Interviewer: The target is bacterial NADH-quinone oxidoreductase subunit C: MSDTVLIDKVKTRFGAKVLESHDFRGDQTLTVEKSIIVELLEWLRDDPETDMCYLMDLTCVDYLDRKKERFEVVYHLFSLKFNHRIRIKCPVDEDDCEIDSVCPLFKSANWYEREVWDMYGVKFRNHPKLKRILLYEDFKGHPLRKDYPVNKRQPLIGPMN

The starting minibinder is: GYNFKFDSVEDAVREARRVFKESKRTGDKRKARALIIMALEMLDDFDQNDPLIREFKRLVVEYKLAN

Here is the predicted structure of the unmutated complex.
């Protein structure tokens, strides 16, 4: 219902930092430069006309050999007040494989960002405790990357001693 | 947030494994991921080198690699 209005408000505020947008059957998506992620999500959360108070999910996609930027960090936000949702996509280059943490805005981001770090190797700058949550500390690599060796030779349980 | 208080790592891992099993049964990918995170949160206050916790984490990783 107000999908075009929300997309337009974001484009007006952030200009060229909004790289792409689409609305497919009410599912709104914006692709933005990673540099604005904290500012954008803070505005979406705090503006009384958007009120995106709930981070439903934070994931990562590996587009190895499919896109210029290898990784895409994806945020799903929801407004309880307006019953609206939005998906925010941030391309992340493998050679600059980091993005600012949104933990200051959403406590739920903490474990999501740690999982993305552990599995994909995207660093979340200023995360309060960016450590692996599934694999042991000395594990080599990030096993959900598409170029992670198919026949893994590392034990998933590290040495006890 | 939920307050997960367990008397022992054994009790915590038992509940985490039950929640993980539930995550595999749901057809909603977002709910499944939330359940897995909840299971890991149940274990956060225990020694992460505990063999029961490490085995649980291995099961989760194997599941994610297979799917």
């Amino acid at each position: 219902m107000s999908d075009t209005v929300l997309i337009d408000k974001v484009k007006t505020r952030f200009g060229a930092k909004v790289l792409e947008s689409h609305d497919f059957r009410g599912d709104q998506t914006l692709t933005v430069e990673k540099s604005i992620i904290v500012e954008l999500l803070e505005w979406l959360r705090d503006d009384p006309e958007t009120d995106m108070c709930y981070l439903m999910d934070l994931t990562c996609v590996d587009y190895l050999d499919r896109k210029k930027e290898r990784f895409e960090v994806v945020y799903h936000l929801f407004s309880l007040k307006f019953n609206h949702r939005i998906r925010i996509k941030c391309p992340v280059d493998e050679d600059d494989c980091e993005i600012d943490s949104v933990c200051p805005l959403f406590k739920s981001a903490n474990w999501y960002e740690r999982e993305v770090w552990d599995m994909y190797g995207v660093k979340f700058r200023n995360h309060p405790k960016l450590k692996r949550i599934l694999l042991y500390e000395d594990f080599k690599g990030h096993p959900l990357r598409k170029d992670y060796p198919v026949n893994k030779r590392q034990p998933l349980i590290g040495p006890m001693n | 947030g939920y307050n997960f208080k367990f008397d022992s790592v054994e009790d915590a891992v038992r509940e985490a494994r039950r929640v993980f099993k539930e995550s595999k049964r749901t057809g909603d990918k977002r709910k499944a991921r939330a359940l897995i995170i909840m299971a890991l949160e149940m274990l956060d206050d225990f020694d992460q080198n505990d063999p029961l916790i490490r085995e649980f984490k291995r099961l989760v990783v194997e599941y994610k690699l297979a799917n």

Designer: Every structure here, and every gain, loss or tie, is a computational estimate rather than a measurement.

Interviewer: Does K64Q weaken the binder's hold on the target?

Designer: Yes, binding is predicted to weaken. Lys64, on the binder's third helix, forms a salt bridge with target Glu115 and rests against target Leu134. Glutamine lacks the charge for that bridge, which may explain the drop, though the mutant cannot be placed reliably on the target. The starting design remains the template, the best design so far and the one that receives each mutation.

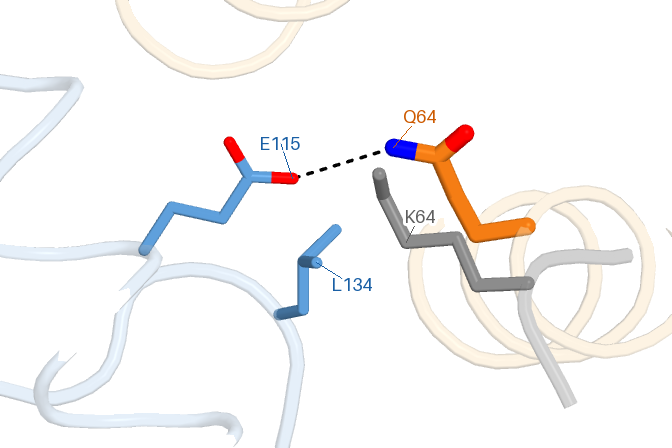
K64Q is shown near target Glu115 and Leu134, with the old side chain gray, the new one orange and target residues blue. Here and below, any dashes link polar atoms that lie close in one sampled model; the text counts only contacts that most of the models share.

Interviewer: How would binding shift if the binder took on D44E?

Designer: It would probably not shift. Asp44, on the binder's second helix, lies against target Trp111, and the longer glutamate keeps both the charge and the contact. The template keeps aspartate.

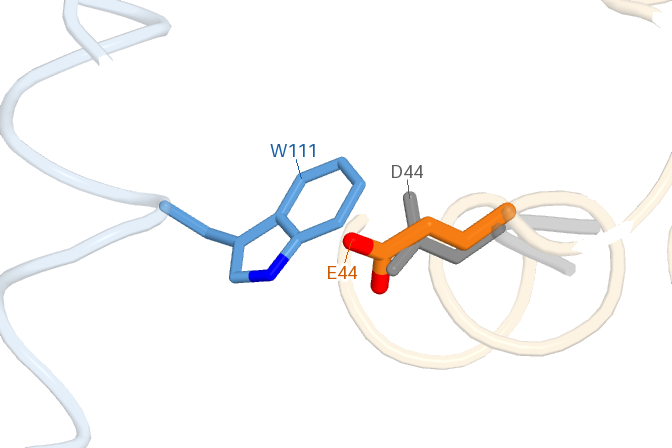
D44E is shown beside target Trp111.

Interviewer: With K57R, would the binder hold on more firmly?

Designer: No, less firmly, by the prediction. Lys57, on the binder's third helix, hydrogen-bonds to the backbone of target Ile133 and touches neighboring Leu134. Arginine keeps the charge, so perhaps its broader tip fits that loop poorly, but its placement is too uncertain to tell. Lysine stays.

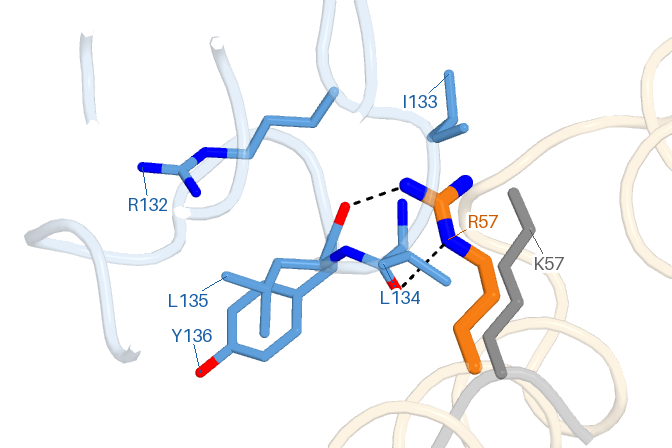
K57R is shown along target residues Arg132 to Tyr136.

Interviewer: Does V61N make this a weaker binder?

Designer: Yes, it is predicted to be weaker. Val61, on the binder's third helix, nestles among target Leu134, Leu135 and Leu156. No dependable bound arrangement emerges for asparagine, whose polar amide is probably a poor match for those oily side chains. Valine is retained.

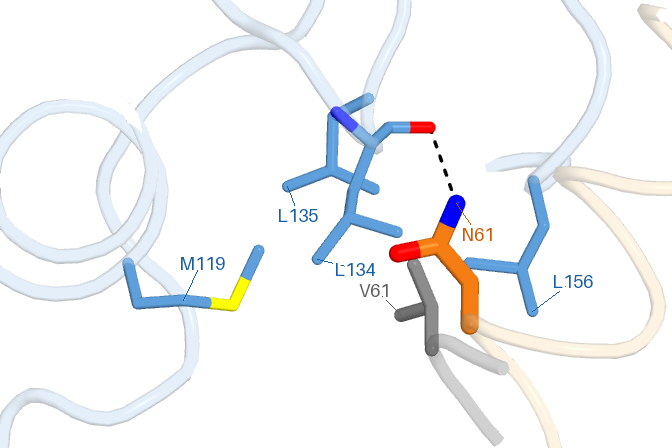
V61N is shown among target Met119, Leu134, Leu135 and Leu156.

Interviewer: What would R30M do to binding?

Designer: It would probably strengthen it. Arg30, on the binder's second helix, touches target Asp57 but sits close to the like charge of target Arg85. Methionine lies against Met56, Asp57 and His76 on the target's strands, so the gain plausibly comes from trading repulsion for neutral packing. This mutant becomes the template.

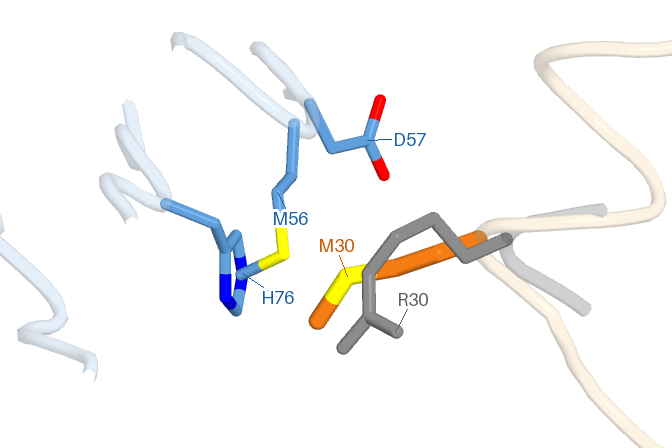
R30M is shown with target Met56, Asp57 and His76.

Interviewer: Would K64N give the binder a firmer grip?

Designer: No, a far looser one is predicted. Asparagine is shorter than lysine and uncharged, so it presumably cannot replace the salt bridge to target Glu115 or the reach to Leu134. The modelled complex is too uncertain to show its contacts, and the template keeps Lys64.

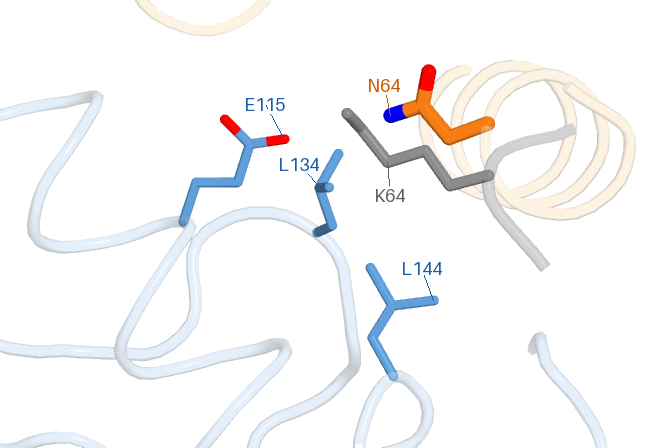
K64N is shown with target Glu115, Leu134 and Leu144.

Interviewer: Does I37L weaken binding?

Designer: No, predicted binding is about unchanged. Ile37, on the binder's second helix, meets Trp111 and Tyr112 on a target helix. Leucine, similarly sized and hydrophobic, covers the same aromatic rings. Isoleucine stays.

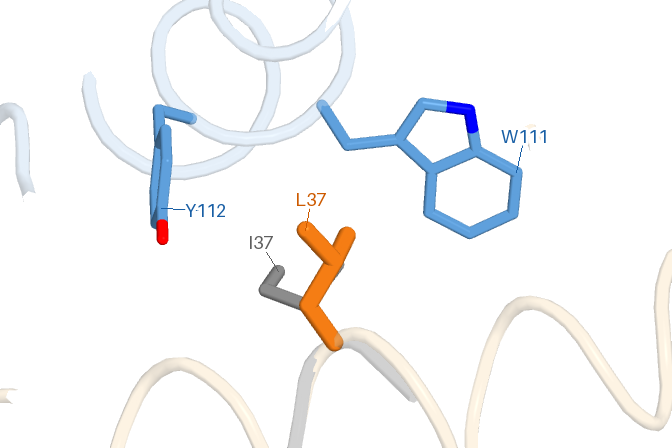
I37L is shown against target Trp111 and Tyr112.

Interviewer: How would binding respond to E62W?

Designer: It would likely weaken. Glu62, on the binder's third helix, touches target Leu156, and the much larger tryptophan finds no additional partner. Elsewhere, binder Met30 loses touch with target Asp57. These changes do not clearly explain the drop, and the mutation is left behind.

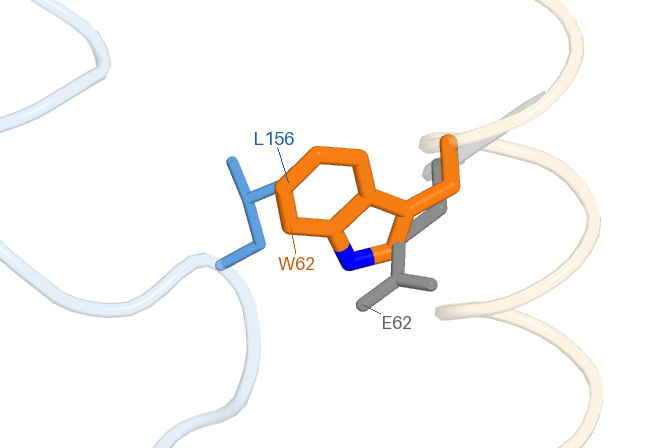
E62W is shown beside target Leu156.

Interviewer: If the binder carried R33A, would it hold the target more firmly?

Designer: No, far less firmly in the prediction. Arg33, on the binder's second helix, forms salt bridges with target Asp57 and Glu115, hydrogen-bonds to the backbone of target Leu58 and touches Thr59 beside it. Alanine's methyl group cannot supply those polar links, a likely cause, although where this mutant would sit is unclear. Arginine remains.

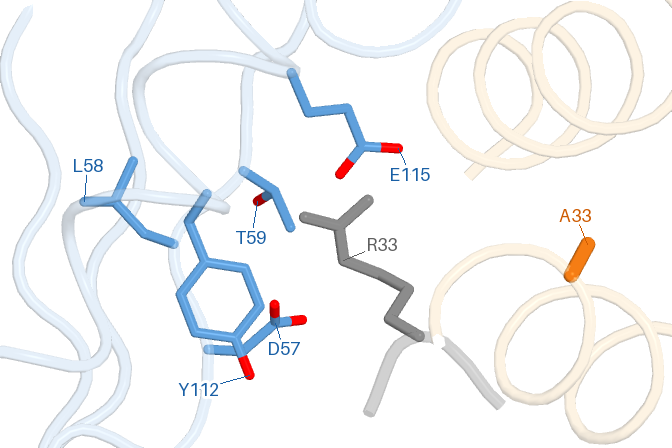
R33A is overlaid on the template's pose, with target Asp57, Leu58, Thr59, Tyr112 and Glu115.

Interviewer: Does R54K make the binder weaker?

Designer: No, computed binding is much the same. Arg54, on the binder's third helix, lies along target loop residues Ile157, Gly158 and Met160, hydrogen-bonding to the Gly158 backbone. Lysine still meets Ile157 and Met160 but bonds to the backbone of target Pro159, while binder Glu41 gains a hydrogen bond to target Trp111. The template is unchanged.

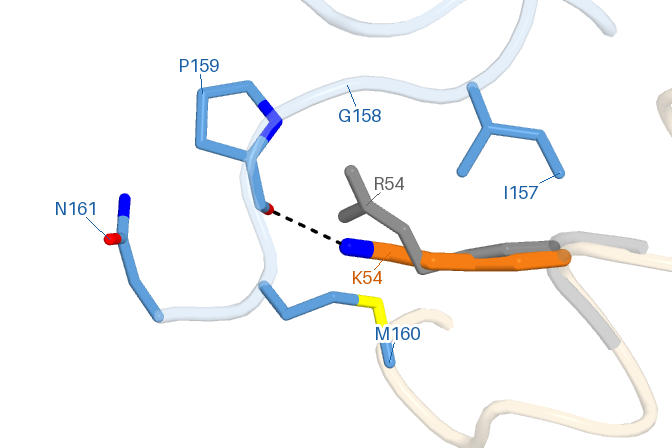
R54K is shown along target residues Ile157 to Asn161.

Interviewer: And how would binding shift with R54V?

Designer: It would probably stay level. Valine touches only target Ile157, giving up the backbone hydrogen bond and the contacts with Gly158 and Met160. That suggests those interactions add little overall, however useful they look in a structure. The template keeps Arg54.

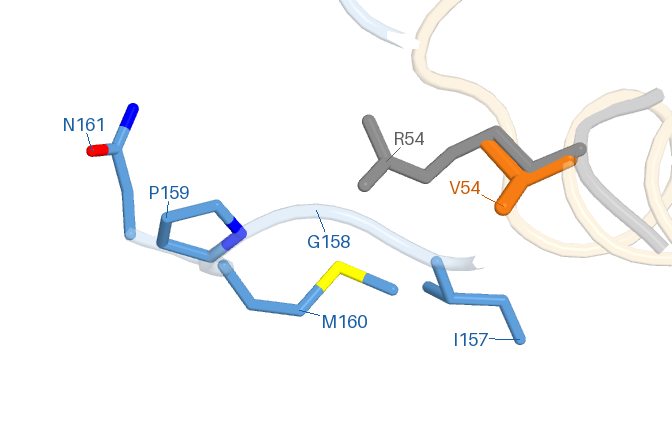
R54V is shown along target residues Ile157 to Asn161.

Interviewer: Would the binder hold on more tightly with V61Y?

Designer: No, it is expected to hold less tightly. Tyrosine keeps target Leu135 and Leu156 and reaches Met119 and Pro143, but leaves Leu134, and binder Leu65 loses its own contact with Pro143. New links elsewhere, including a salt bridge from binder Asp44 to target Arg114, do not compensate. The ring may be too bulky for this spot, and valine stays.

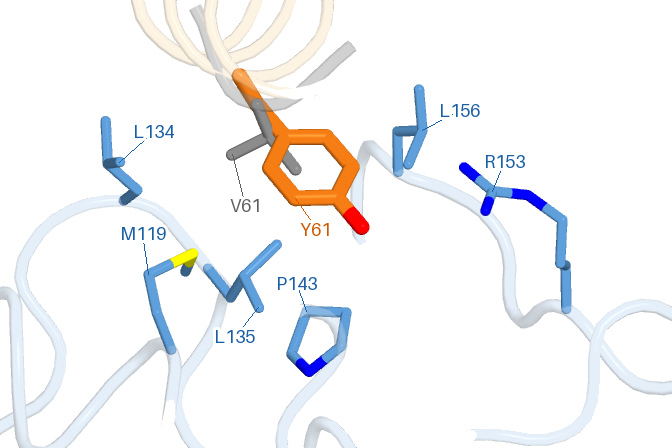
V61Y is shown among target Met119, Leu134, Leu135, Pro143 and Leu156.

Interviewer: Does L65K loosen the binder's hold?

Designer: Yes, according to the prediction. Leu65, on the binder's third helix, sits against target Pro143 and Leu156, whereas lysine meets Leu144 instead. A charged tip probably suits this nonpolar patch poorly, and the mutation is not carried forward.

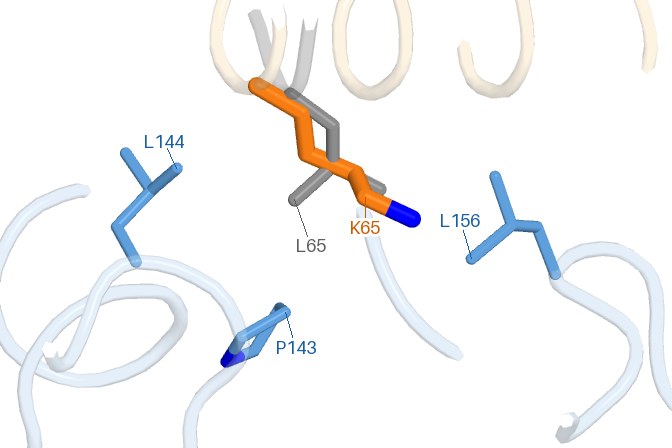
L65K is shown with target Pro143, Leu144 and Leu156.

Interviewer: How would binding change if the binder took on L65M?

Designer: It would probably strengthen greatly. Methionine keeps target Pro143 and exchanges Leu156 for Tyr148. Next door, binder Lys64 gains packing against target Glu115, Met119 and Leu144, although binder Met30 loses its contacts on the strands. The flexible, unbranched chain may reach the aromatic ring while letting its neighbor settle in. This is the new template, carrying R30M+L65M.

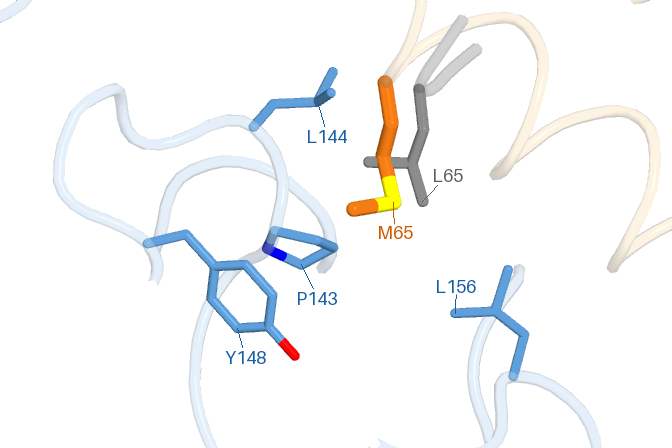
L65M is shown with target Pro143, Leu144, Tyr148 and Leu156.

Interviewer: With R33H, would the grip be firmer?

Designer: No, it is predicted to be about as firm as before. Arginine's salt bridges to target Asp57 and Glu115 become histidine hydrogen bonds to the same residues, and the ring leans on target Tyr112. Other contacts shift too, with binder Asp44 gaining a salt bridge to target Arg114. Set beside alanine, this suggests that polar bonding matters more here than a full charge. The template keeps Arg33.

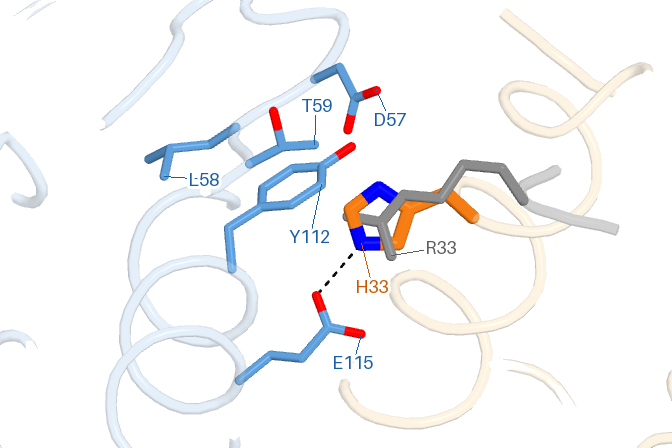
R33H is shown with target Asp57, Leu58, Thr59, Tyr112 and Glu115.

Interviewer: Does E41M make this a weaker binder?

Designer: No, a stronger one is predicted. In the template, Glu41 on the second helix makes no consistent contact with the target. Methionine settles against target Trp111, whose broad ring probably prefers a nonpolar neighbor. Binder Tyr2 also reaches that ring as binder Leu40 leaves it, and binder Met30 regains contact with target Met56 and Asp57. The template now carries R30M+E41M+L65M.

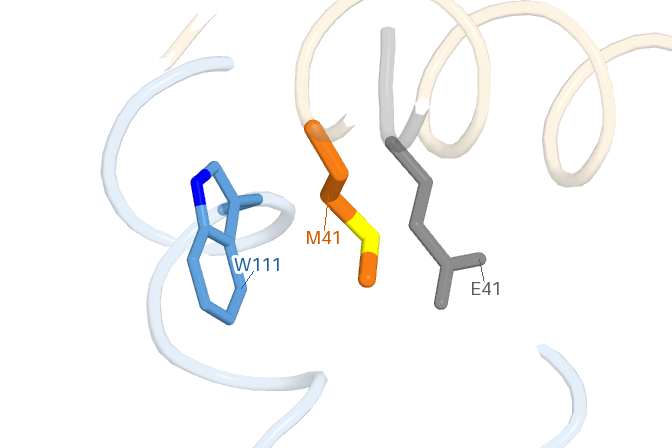
E41M is shown beside target Trp111.

Interviewer: What would happen to binding with L40P?

Designer: It would likely weaken sharply. Leu40, on the binder's second helix, rests on target Ile133 and Leu134. Proline touches target Trp111 instead, and binder Tyr2 and Met30 lose contacts. Lacking a backbone amide hydrogen, proline may distort the helix as well as fall short of the loop. Leucine stays.

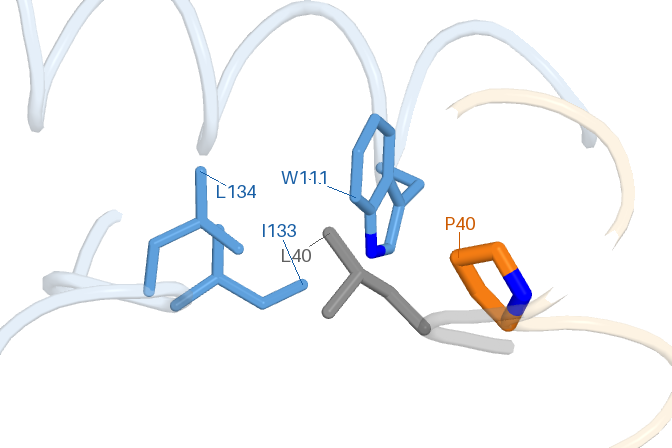
L40P is shown with target Trp111, Ile133 and Leu134.

Interviewer: Would K64W hold the target more firmly?

Designer: No, the computed hold is far weaker. Tryptophan keeps contact with target Leu144 but loses Leu134 and the Glu115 salt bridge, and the bridge from binder Asp44 to target Arg114 goes too. As with glutamine and asparagine, the missing positive charge is the likely cause. Lysine remains.

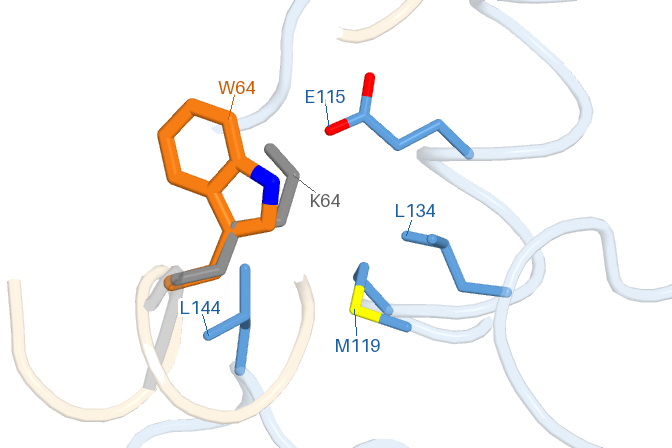
K64W is shown with target Glu115, Met119, Leu134 and Leu144.

Interviewer: Does M41T weaken binding?

Designer: Yes, predicted binding is much weaker. Methionine lies on target Trp111, while threonine finds no lasting target contact, and binder Tyr2 also leaves that ring, though binder Leu40 returns to it. Threonine is probably too short and polar to cover the ring, and its branching near the backbone is unfavorable in helices. The template keeps Met41.

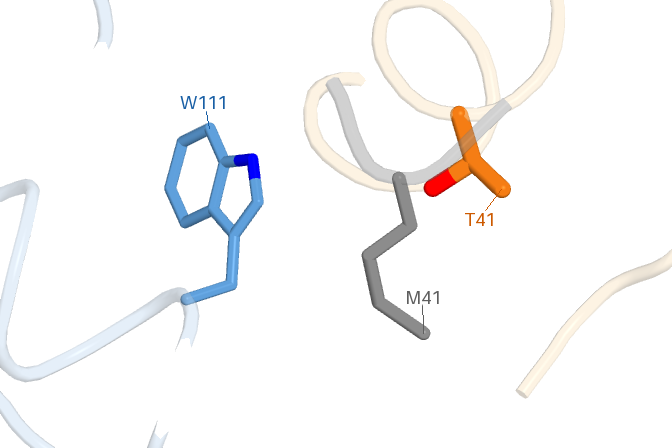
M41T is shown beside target Trp111.

Interviewer: Which design ranks highest overall?

Designer: The R30M+E41M+L65M mutant, which has a confidently modelled interface and is predicted to bind far better than the start. Its sequence is: GYNFKFDSVEDAVREARRVFKESKRTGDKMKARALIIMALMMLDDFDQNDPLIREFKRLVVEYKMAN

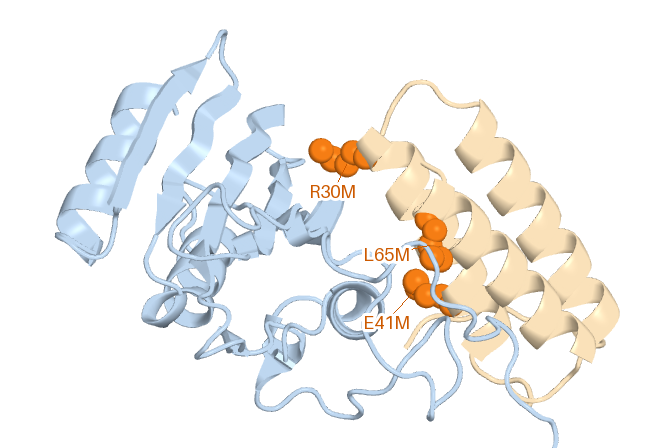
The whole complex shows the target in pale blue and the binder in pale orange, with the R30M+E41M+L65M side chains as orange spheres.

Interviewer: What does this target want from a binder?

Designer: The predictions favor polar anchors surrounded by nonpolar packing. The anchors are binder Lys64, pairing its charge with target Glu115, and arginine or histidine at binder position 33, bonding to target Asp57 and Glu115. Binder Lys57, at the backbone of target Ile133, is preferred over arginine.

For packing, they favor methionine at binder position 30 by the target's strands, at 41 on target Trp111, and at 65 against target Pro143 and Tyr148. The binder's compact Val61, its Leu40, and isoleucine or leucine at 37 complete that surface. Position 54 tolerates lysine or valine, and 44 takes either acid.

They disfavor removing the charge at binder position 64 or the polar bonding at 33, putting a positive charge at 30 or 65, and placing proline at 40. The same goes for small polar side chains at 41 or 61 and bulky aromatic rings at 61, 62 or 64.